Scientist: The target is a bacterial SnoaL-like domain-containing protein.

Target sequence: MNHEIDRLLARQACLDLVLRAAAFADAGDAQALAQLFAEDGQLQRPGGEVLGGRAAIAAAYSRRPAGRMTRHLVTNTLVELQGPDRASARSQVLLWSCDEADAITPHGRPAQPRQLVGEFDDIFGRSPEGHWLITRRVARFVMYRDLPGT

Starting binder sequence: GDADLKDLGLNDDELANVRAIRRGSPAYYQIFLTFRDLYRRELREAGPPDSPRAREARREFKEVLRKIVDHFRQ

The two are predicted to dock like this:
């Protein structure tokens, strides 16, 4: 009984971290995104350097291009528990973007022509206070599709 | 309802926490409902409501709720 609830809650906490990280990145909330990571947590963006620690993560995500809107559609998340204080997950990501300067039509703003499929490889740990946090994320792009303009 | 949860041993503060979870997290609320149903069955099978088995079931359910609340508030 107690082991079942603990495992269920750990899986849910890890899934929530994955979903909240996407939501905060899309909202431009670099501080909230960084707080999902351990204090010394690491984040490697596709083709980028390793960002070590909350301050580096927040700084990097505060510098997103002006006017860029994103939607990270995270799916197919598989969480694996590796003990009471450790877990991992792989997620697939569809990345859509547009420019805030473009006018809104009844179908929204036109998307940028390049659409990307990415992956997150995540490691999670529990803090001494018992909170689940991302200790390492490796993000990569897997494939892309370029669509012509209208 | 609230009456069922009081029969399972939840006090007014715990009921308020359940309502907050329902408003804030469908996922944690579904976990709560799963265990509520499990402990309702356990309580029905425990016999007299003041039996040691019934008291233990209520204690365990309150501990389950405490864990859910802790995760919800992280």

Every structure and binding effect we discuss is a prediction, and none is measured.

The first trial puts N11T into the binder. What happens?

Colleague: It scores about level with the starting design. Binder position 11 lies in a loop, and neither asparagine nor threonine makes lasting contact with the target. The binder's Phe35 picks up target Glu4, to no evident benefit, so the starting design remains the incumbent.

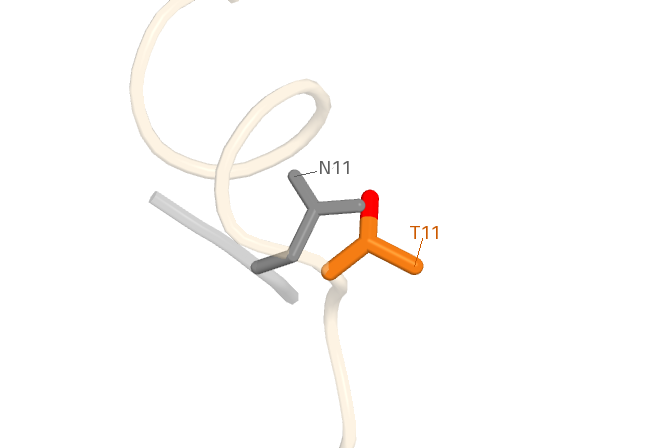
The N11T site has no target residue near enough to draw; close-ups show the old side chain in gray, the new one in orange and target residues in blue. These views use one predicted model apiece and draw its polar contacts as dashes; the discussion ignores those that don't recur across predictions.

Scientist: What about K67I, in the binder's fourth helix?

Colleague: That is predicted to impair binding severely. Lys67 forms a salt bridge with target Asp6, and with isoleucine there the binder cannot be placed reliably. An uncharged, branched side chain has no way to pair with the carboxylate, which probably explains the loss. Lysine stays.

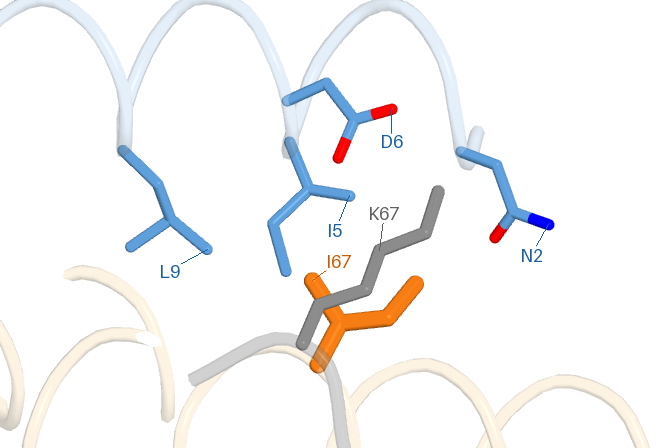
K67I is shown with target Asn2, Ile5, Asp6 and Leu9.

Scientist: And Y28K, in the third helix?

Colleague: It scores below the incumbent and is dropped. Tyr28 rests against target Leu9 and Gln12, whereas lysine only grazes Gln12. The binder's Ile31 also loses Leu9, although its Phe35 and Val64 gain target Glu4 and Met1, respectively. A flexible, charged chain seems a poor replacement for a broad ring beside that leucine.

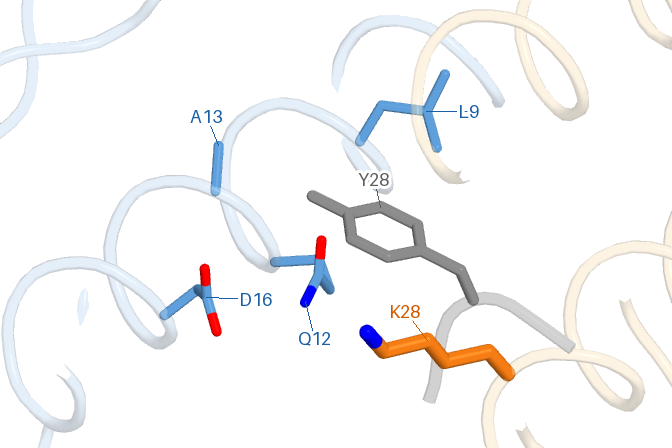
Y28K appears beside target Leu9, Gln12, Ala13 and Asp16.

Scientist: How does the neighboring substitution, A27Y, fare?

Colleague: The calculation disfavors it. The binder's Ala27 sits against target Gln12, and the tyrosine variant has no dependable docked arrangement. There may be room for a methyl group but not for a large ring, though that is only an inference. Alanine is retained.

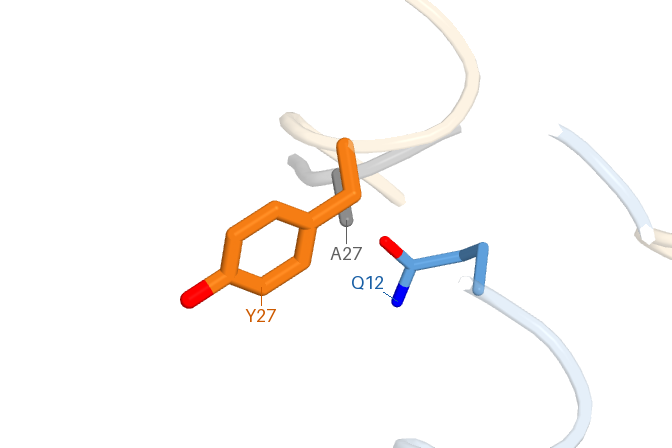
A27Y is shown with target Gln12.

Scientist: What does H71Y do?

Colleague: It is predicted to improve binding. His71, in the binder's fourth helix, contacts target Leu9. Tyrosine keeps that contact and also reaches target Ala13 and Trp132. Its larger ring appears to span a nonpolar patch where a target helix meets a strand. The H71Y design becomes the incumbent.

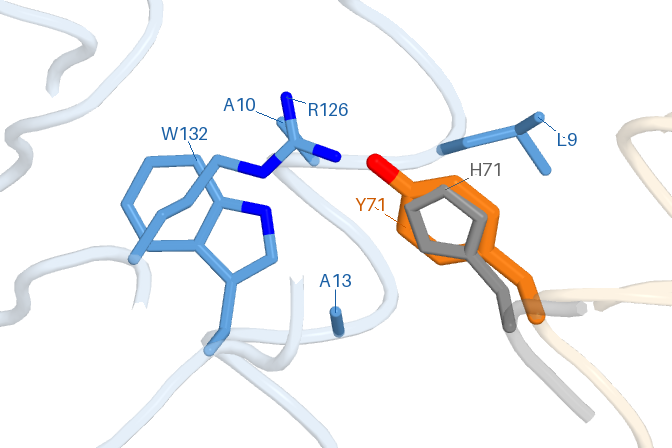
H71Y is drawn among target Leu9, Ala10, Ala13, Arg126 and Trp132.

Scientist: Suppose that position changes again, with Y71N?

Colleague: By the model, that variant is less likely to bind. Asparagine still meets target Leu9 but gives up Ala13 and Trp132. It is presumably too short and polar to cover the same patch, so Tyr71 is carried forward.

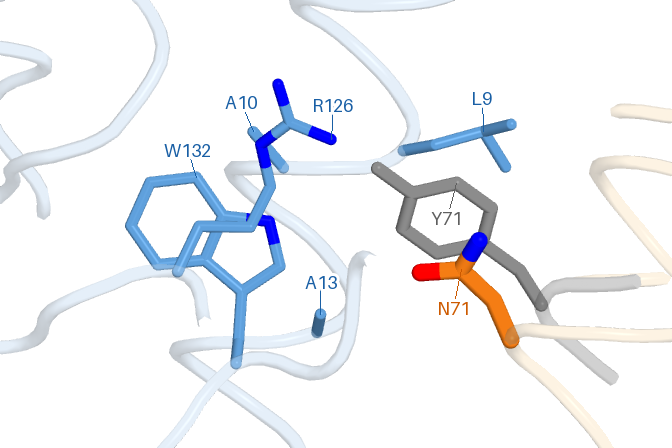
Y71N is shown with target Leu9, Ala10, Ala13, Arg126 and Trp132.

Scientist: The next trial combines A27I/Y39F/Y71M. How does it compare?

Colleague: It scores far below the incumbent. Beforehand, the binder's Ala27 contacts target Gln12, its Tyr39 in the third helix brushes target Met1, and its Tyr71 covers target Leu9, Ala13 and Trp132. Afterward, the complex is too uncertain to read contacts from. Added bulk at 27 and loss of the ring at 71 are both plausible causes, but this trial cannot separate the substitutions. None is kept.

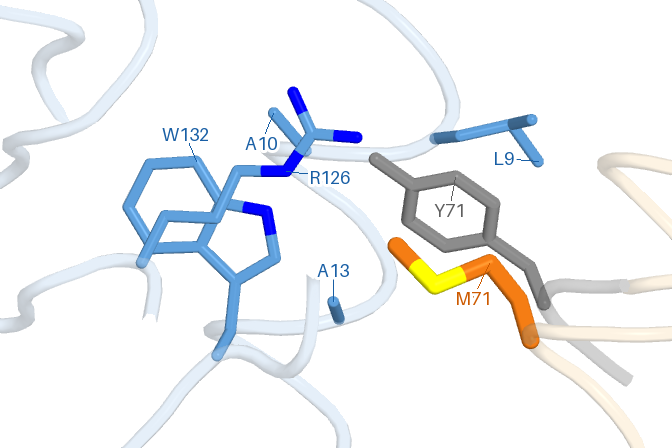
The Y71M substitution appears with target Leu9, Ala10, Ala13, Arg126 and Trp132.

Scientist: Back at position 67, what comes of K67M?

Colleague: It is predicted to diminish binding. Methionine lies along target Asn2, Ile5 and Asp6, but cannot form lysine's salt bridge. Other contacts shift too. The binder's Tyr28 gains a hydrogen bond to the backbone of target Ala13, and its Tyr71 gains one to target Asp6, plus a contact with Ala10. Meanwhile Tyr71 leaves target Trp132, and binder Ile68 leaves target Ile5. The gains apparently do not repay the lost charge pair and packing, so Lys67 stays.

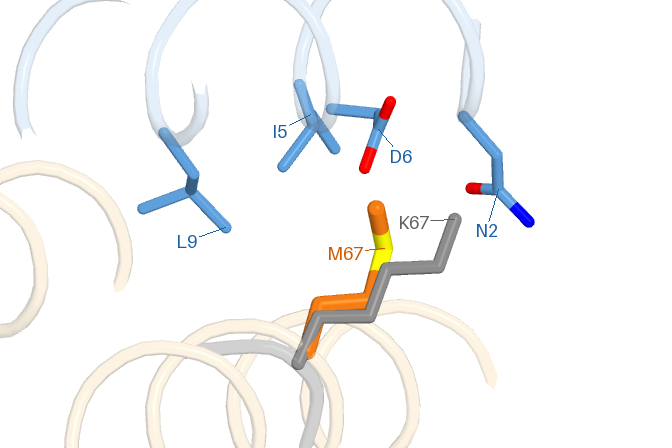
K67M is drawn beside target Asn2, Ile5, Asp6 and Leu9.

Scientist: And Y28F?

Colleague: The calculation strongly disfavors it. Tyr28 lies against target Leu9 and Gln12, yet with phenylalanine no trustworthy placement of the binder emerges. Only the hydroxyl is removed, which suggests that the polar tip matters, although those packing contacts alone don't explain so large an effect. The incumbent stands.

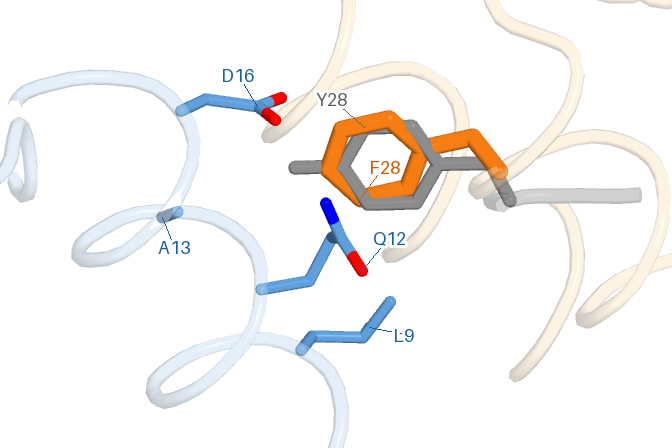
Y28F is shown with target Leu9, Gln12, Ala13 and Asp16.

Scientist: What happens with A57V, in the fourth helix?

Colleague: It scores above the incumbent and takes its place. Neither alanine nor valine at 57 holds a contact with the target. Elsewhere, binder Val64 gains target Met1, and binder Gln74 gains a hydrogen bond to the backbone of target Gly130. Any benefit is probably indirect, perhaps through a small shift in how the helix sits.

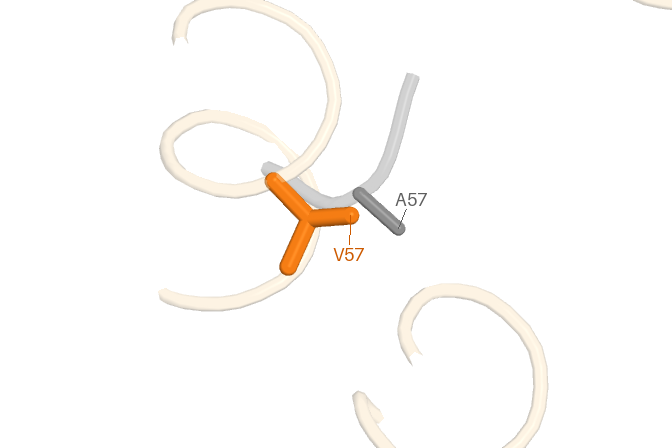
The A57V site is shown, with no target residue close enough to draw.

Scientist: Further along that helix, how about E63Y?

Colleague: That design is much less likely to bind, by the model, and is set aside. Glu63 only skims target Asn2, and tyrosine finds no lasting partner on the target. Binder Gln74 also loses its hydrogen bond to target Gly130. These modest changes don't fully account for the size of the drop.

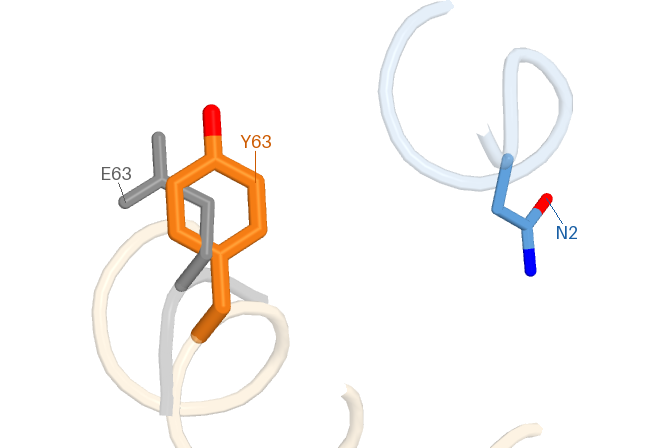
E63Y appears with target Asn2.

Scientist: What is the outcome for Y71V?

Colleague: It is predicted to diminish binding sharply. In this incumbent, Tyr71 covers target Leu9, Ala13 and Trp132, and also hydrogen-bonds to Trp132. Valine retains only Leu9, and binder Val64 loses target Met1. Histidine, asparagine and valine all fall short of the wider patch, so reach seems to matter more than being nonpolar alone. Tyrosine stays.

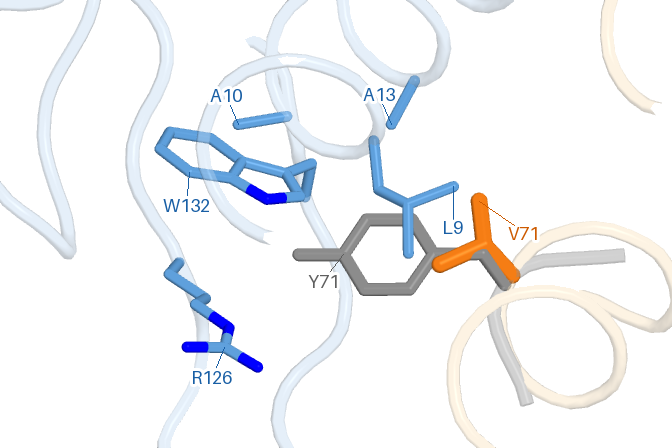
Y71V is drawn among target Leu9, Ala10, Ala13, Arg126 and Trp132.

Scientist: Y28K comes up again, now on the design carrying A57V/H71Y. What does it do here?

Colleague: It scores far below the incumbent and is discarded. Here Tyr28 makes a hydrogen bond to target Asp16 as well as contacting Leu9 and Gln12, while the lysine variant cannot be docked with any certainty. Lysine could in principle pair with aspartate, but the predictions give no sign of that. Together with Y28F, this suggests that the site needs both the ring and its hydroxyl.

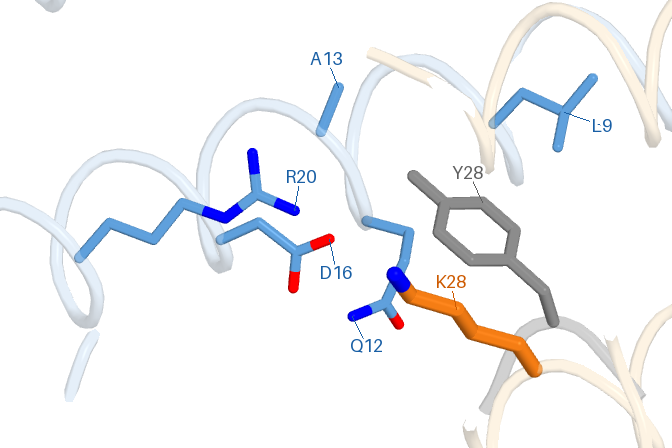
Y28K is shown with target Leu9, Gln12, Ala13, Asp16 and Arg20.

Scientist: And V64G, in the fourth helix?

Colleague: It is predicted to boost binding, and gives the new incumbent. Val64 contacts target Met1 and Ile5, whereas glycine merely brushes Asn2. Binder Phe35 also loses target Glu4 and Leu8. The contacts don't explain the gain, and glycine usually destabilizes a helix. Removing the side chain might let the helices settle differently against the target, but that is speculation.

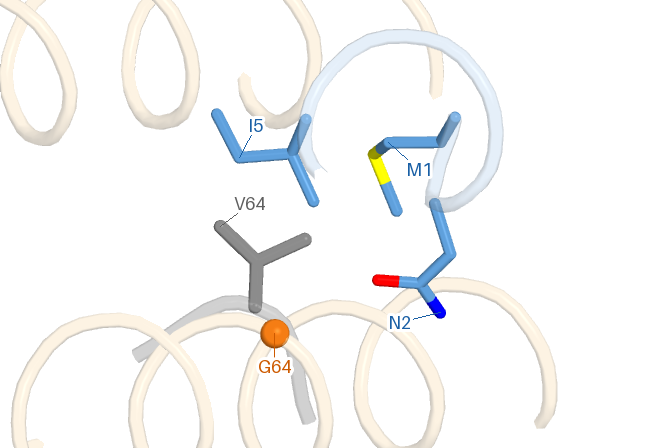
V64G appears beside target Met1, Asn2 and Ile5.

Scientist: How does G9N/G24K/F35N do?

Colleague: The calculation favors it, and all three substitutions are carried forward. Binder positions 9, in a loop, and 24, in the second helix, have no persistent target contact before or after. In the third helix, Phe35 contacts target Met1 and Ile5, while the smaller Asn35 keeps only Ile5. Binder Thr34 now meets target Ile5 and Leu8, and binder Ile31 loses target Gln12. Less bulk at 35 may let its neighbor approach that nonpolar surface, but no single substitution can be given the credit.

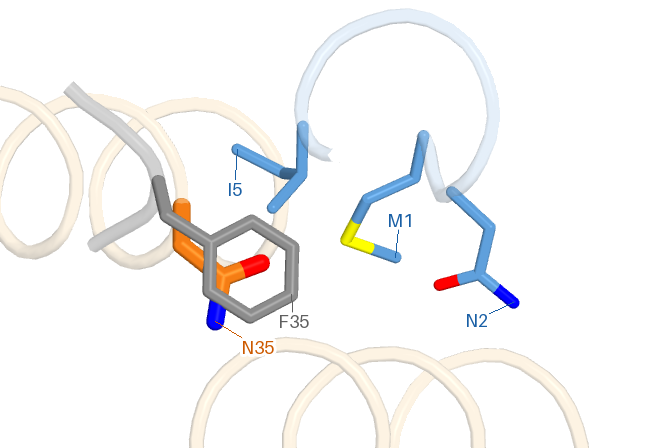
The F35N substitution is shown with target Met1, Asn2 and Ile5.

Scientist: What about K67E?

Colleague: It is predicted to impair binding greatly. The lysine that pairs with target Asp6 gives way to a negative side chain, and the binder's placement becomes unreliable. Repulsion between carboxylates is a likely contributor. Isoleucine, methionine and glutamate all lack the positive charge and all score below lysine, which is kept.

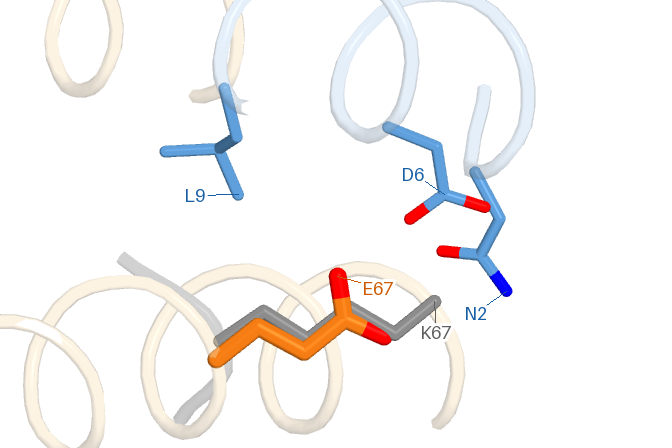
K67E is drawn with target Asn2, Asp6 and Leu9.

Scientist: And E42K, in the third helix?

Colleague: Predicted binding is essentially unchanged. Glu42 contacts target Met1, while lysine has no regular partner on the target, and binder Leu38 trades target Met1 for Ile5. This edge of the interface seems to tolerate a charge reversal. The incumbent keeps Glu42.

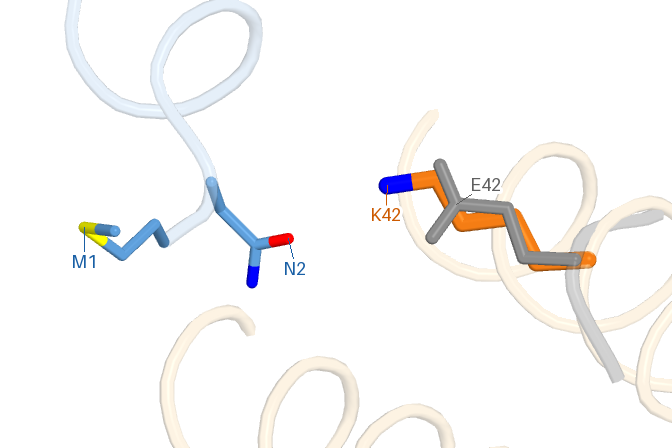
E42K appears with target Met1 and Asn2.

Scientist: Which design comes out best overall?

Colleague: The one carrying G9N/G24K/F35N/A57V/V64G/H71Y. It scores far above the starting design, and its interface is predicted with confidence.

Its sequence is: GDADLKDLNLNDDELANVRAIRRKSPAYYQIFLTNRDLYRRELREAGPPDSPRAREVRREFKEGLRKIVDYFRQ

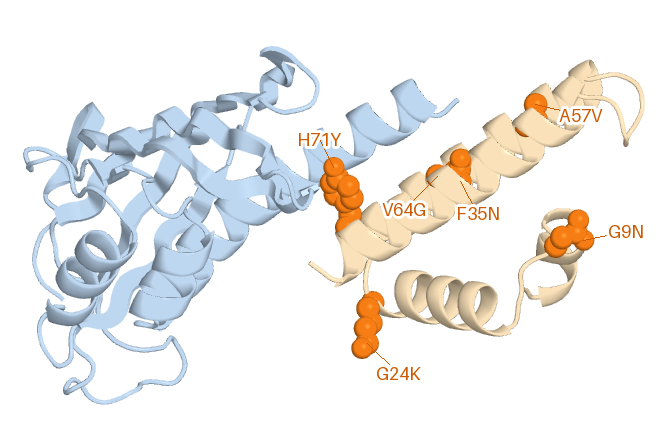
The whole final complex is shown with the target in pale blue, the binder in pale orange and the side chains that differ from the start as orange spheres.

Scientist: So what does this target want from a binder?

Colleague: The predictions favor a pair of binder helices lying against the target's N-terminal helix. Nonpolar side chains such as the binder's Ile31 and Ile68 cover target Ile5 and Leu9, while its Ile31 and Thr34 reach target Leu8. Around that core, three binder positions appear to carry the interface. Position 67 favors a positively charged lysine to pair with target Asp6. Position 28 favors tyrosine, lying against target Leu9 and Gln12 and hydrogen-bonding to Asp16. Position 71 also favors tyrosine, which extends from target Leu9 to Ala13 and Trp132.

The calculation disfavors removing or reversing the charge at 67, giving up the ring or hydroxyl at 28, shortening the side chain at 71, and placing tyrosine at 27 or 63. It favors valine at 57 and glycine at 64, for reasons the contacts leave unclear, and accepts asparagine at 35 alongside its companion substitutions. Contacts with target Met1 seem negotiable, so the predictions favor holding on to the salt bridge and both tyrosines while allowing variation at that edge.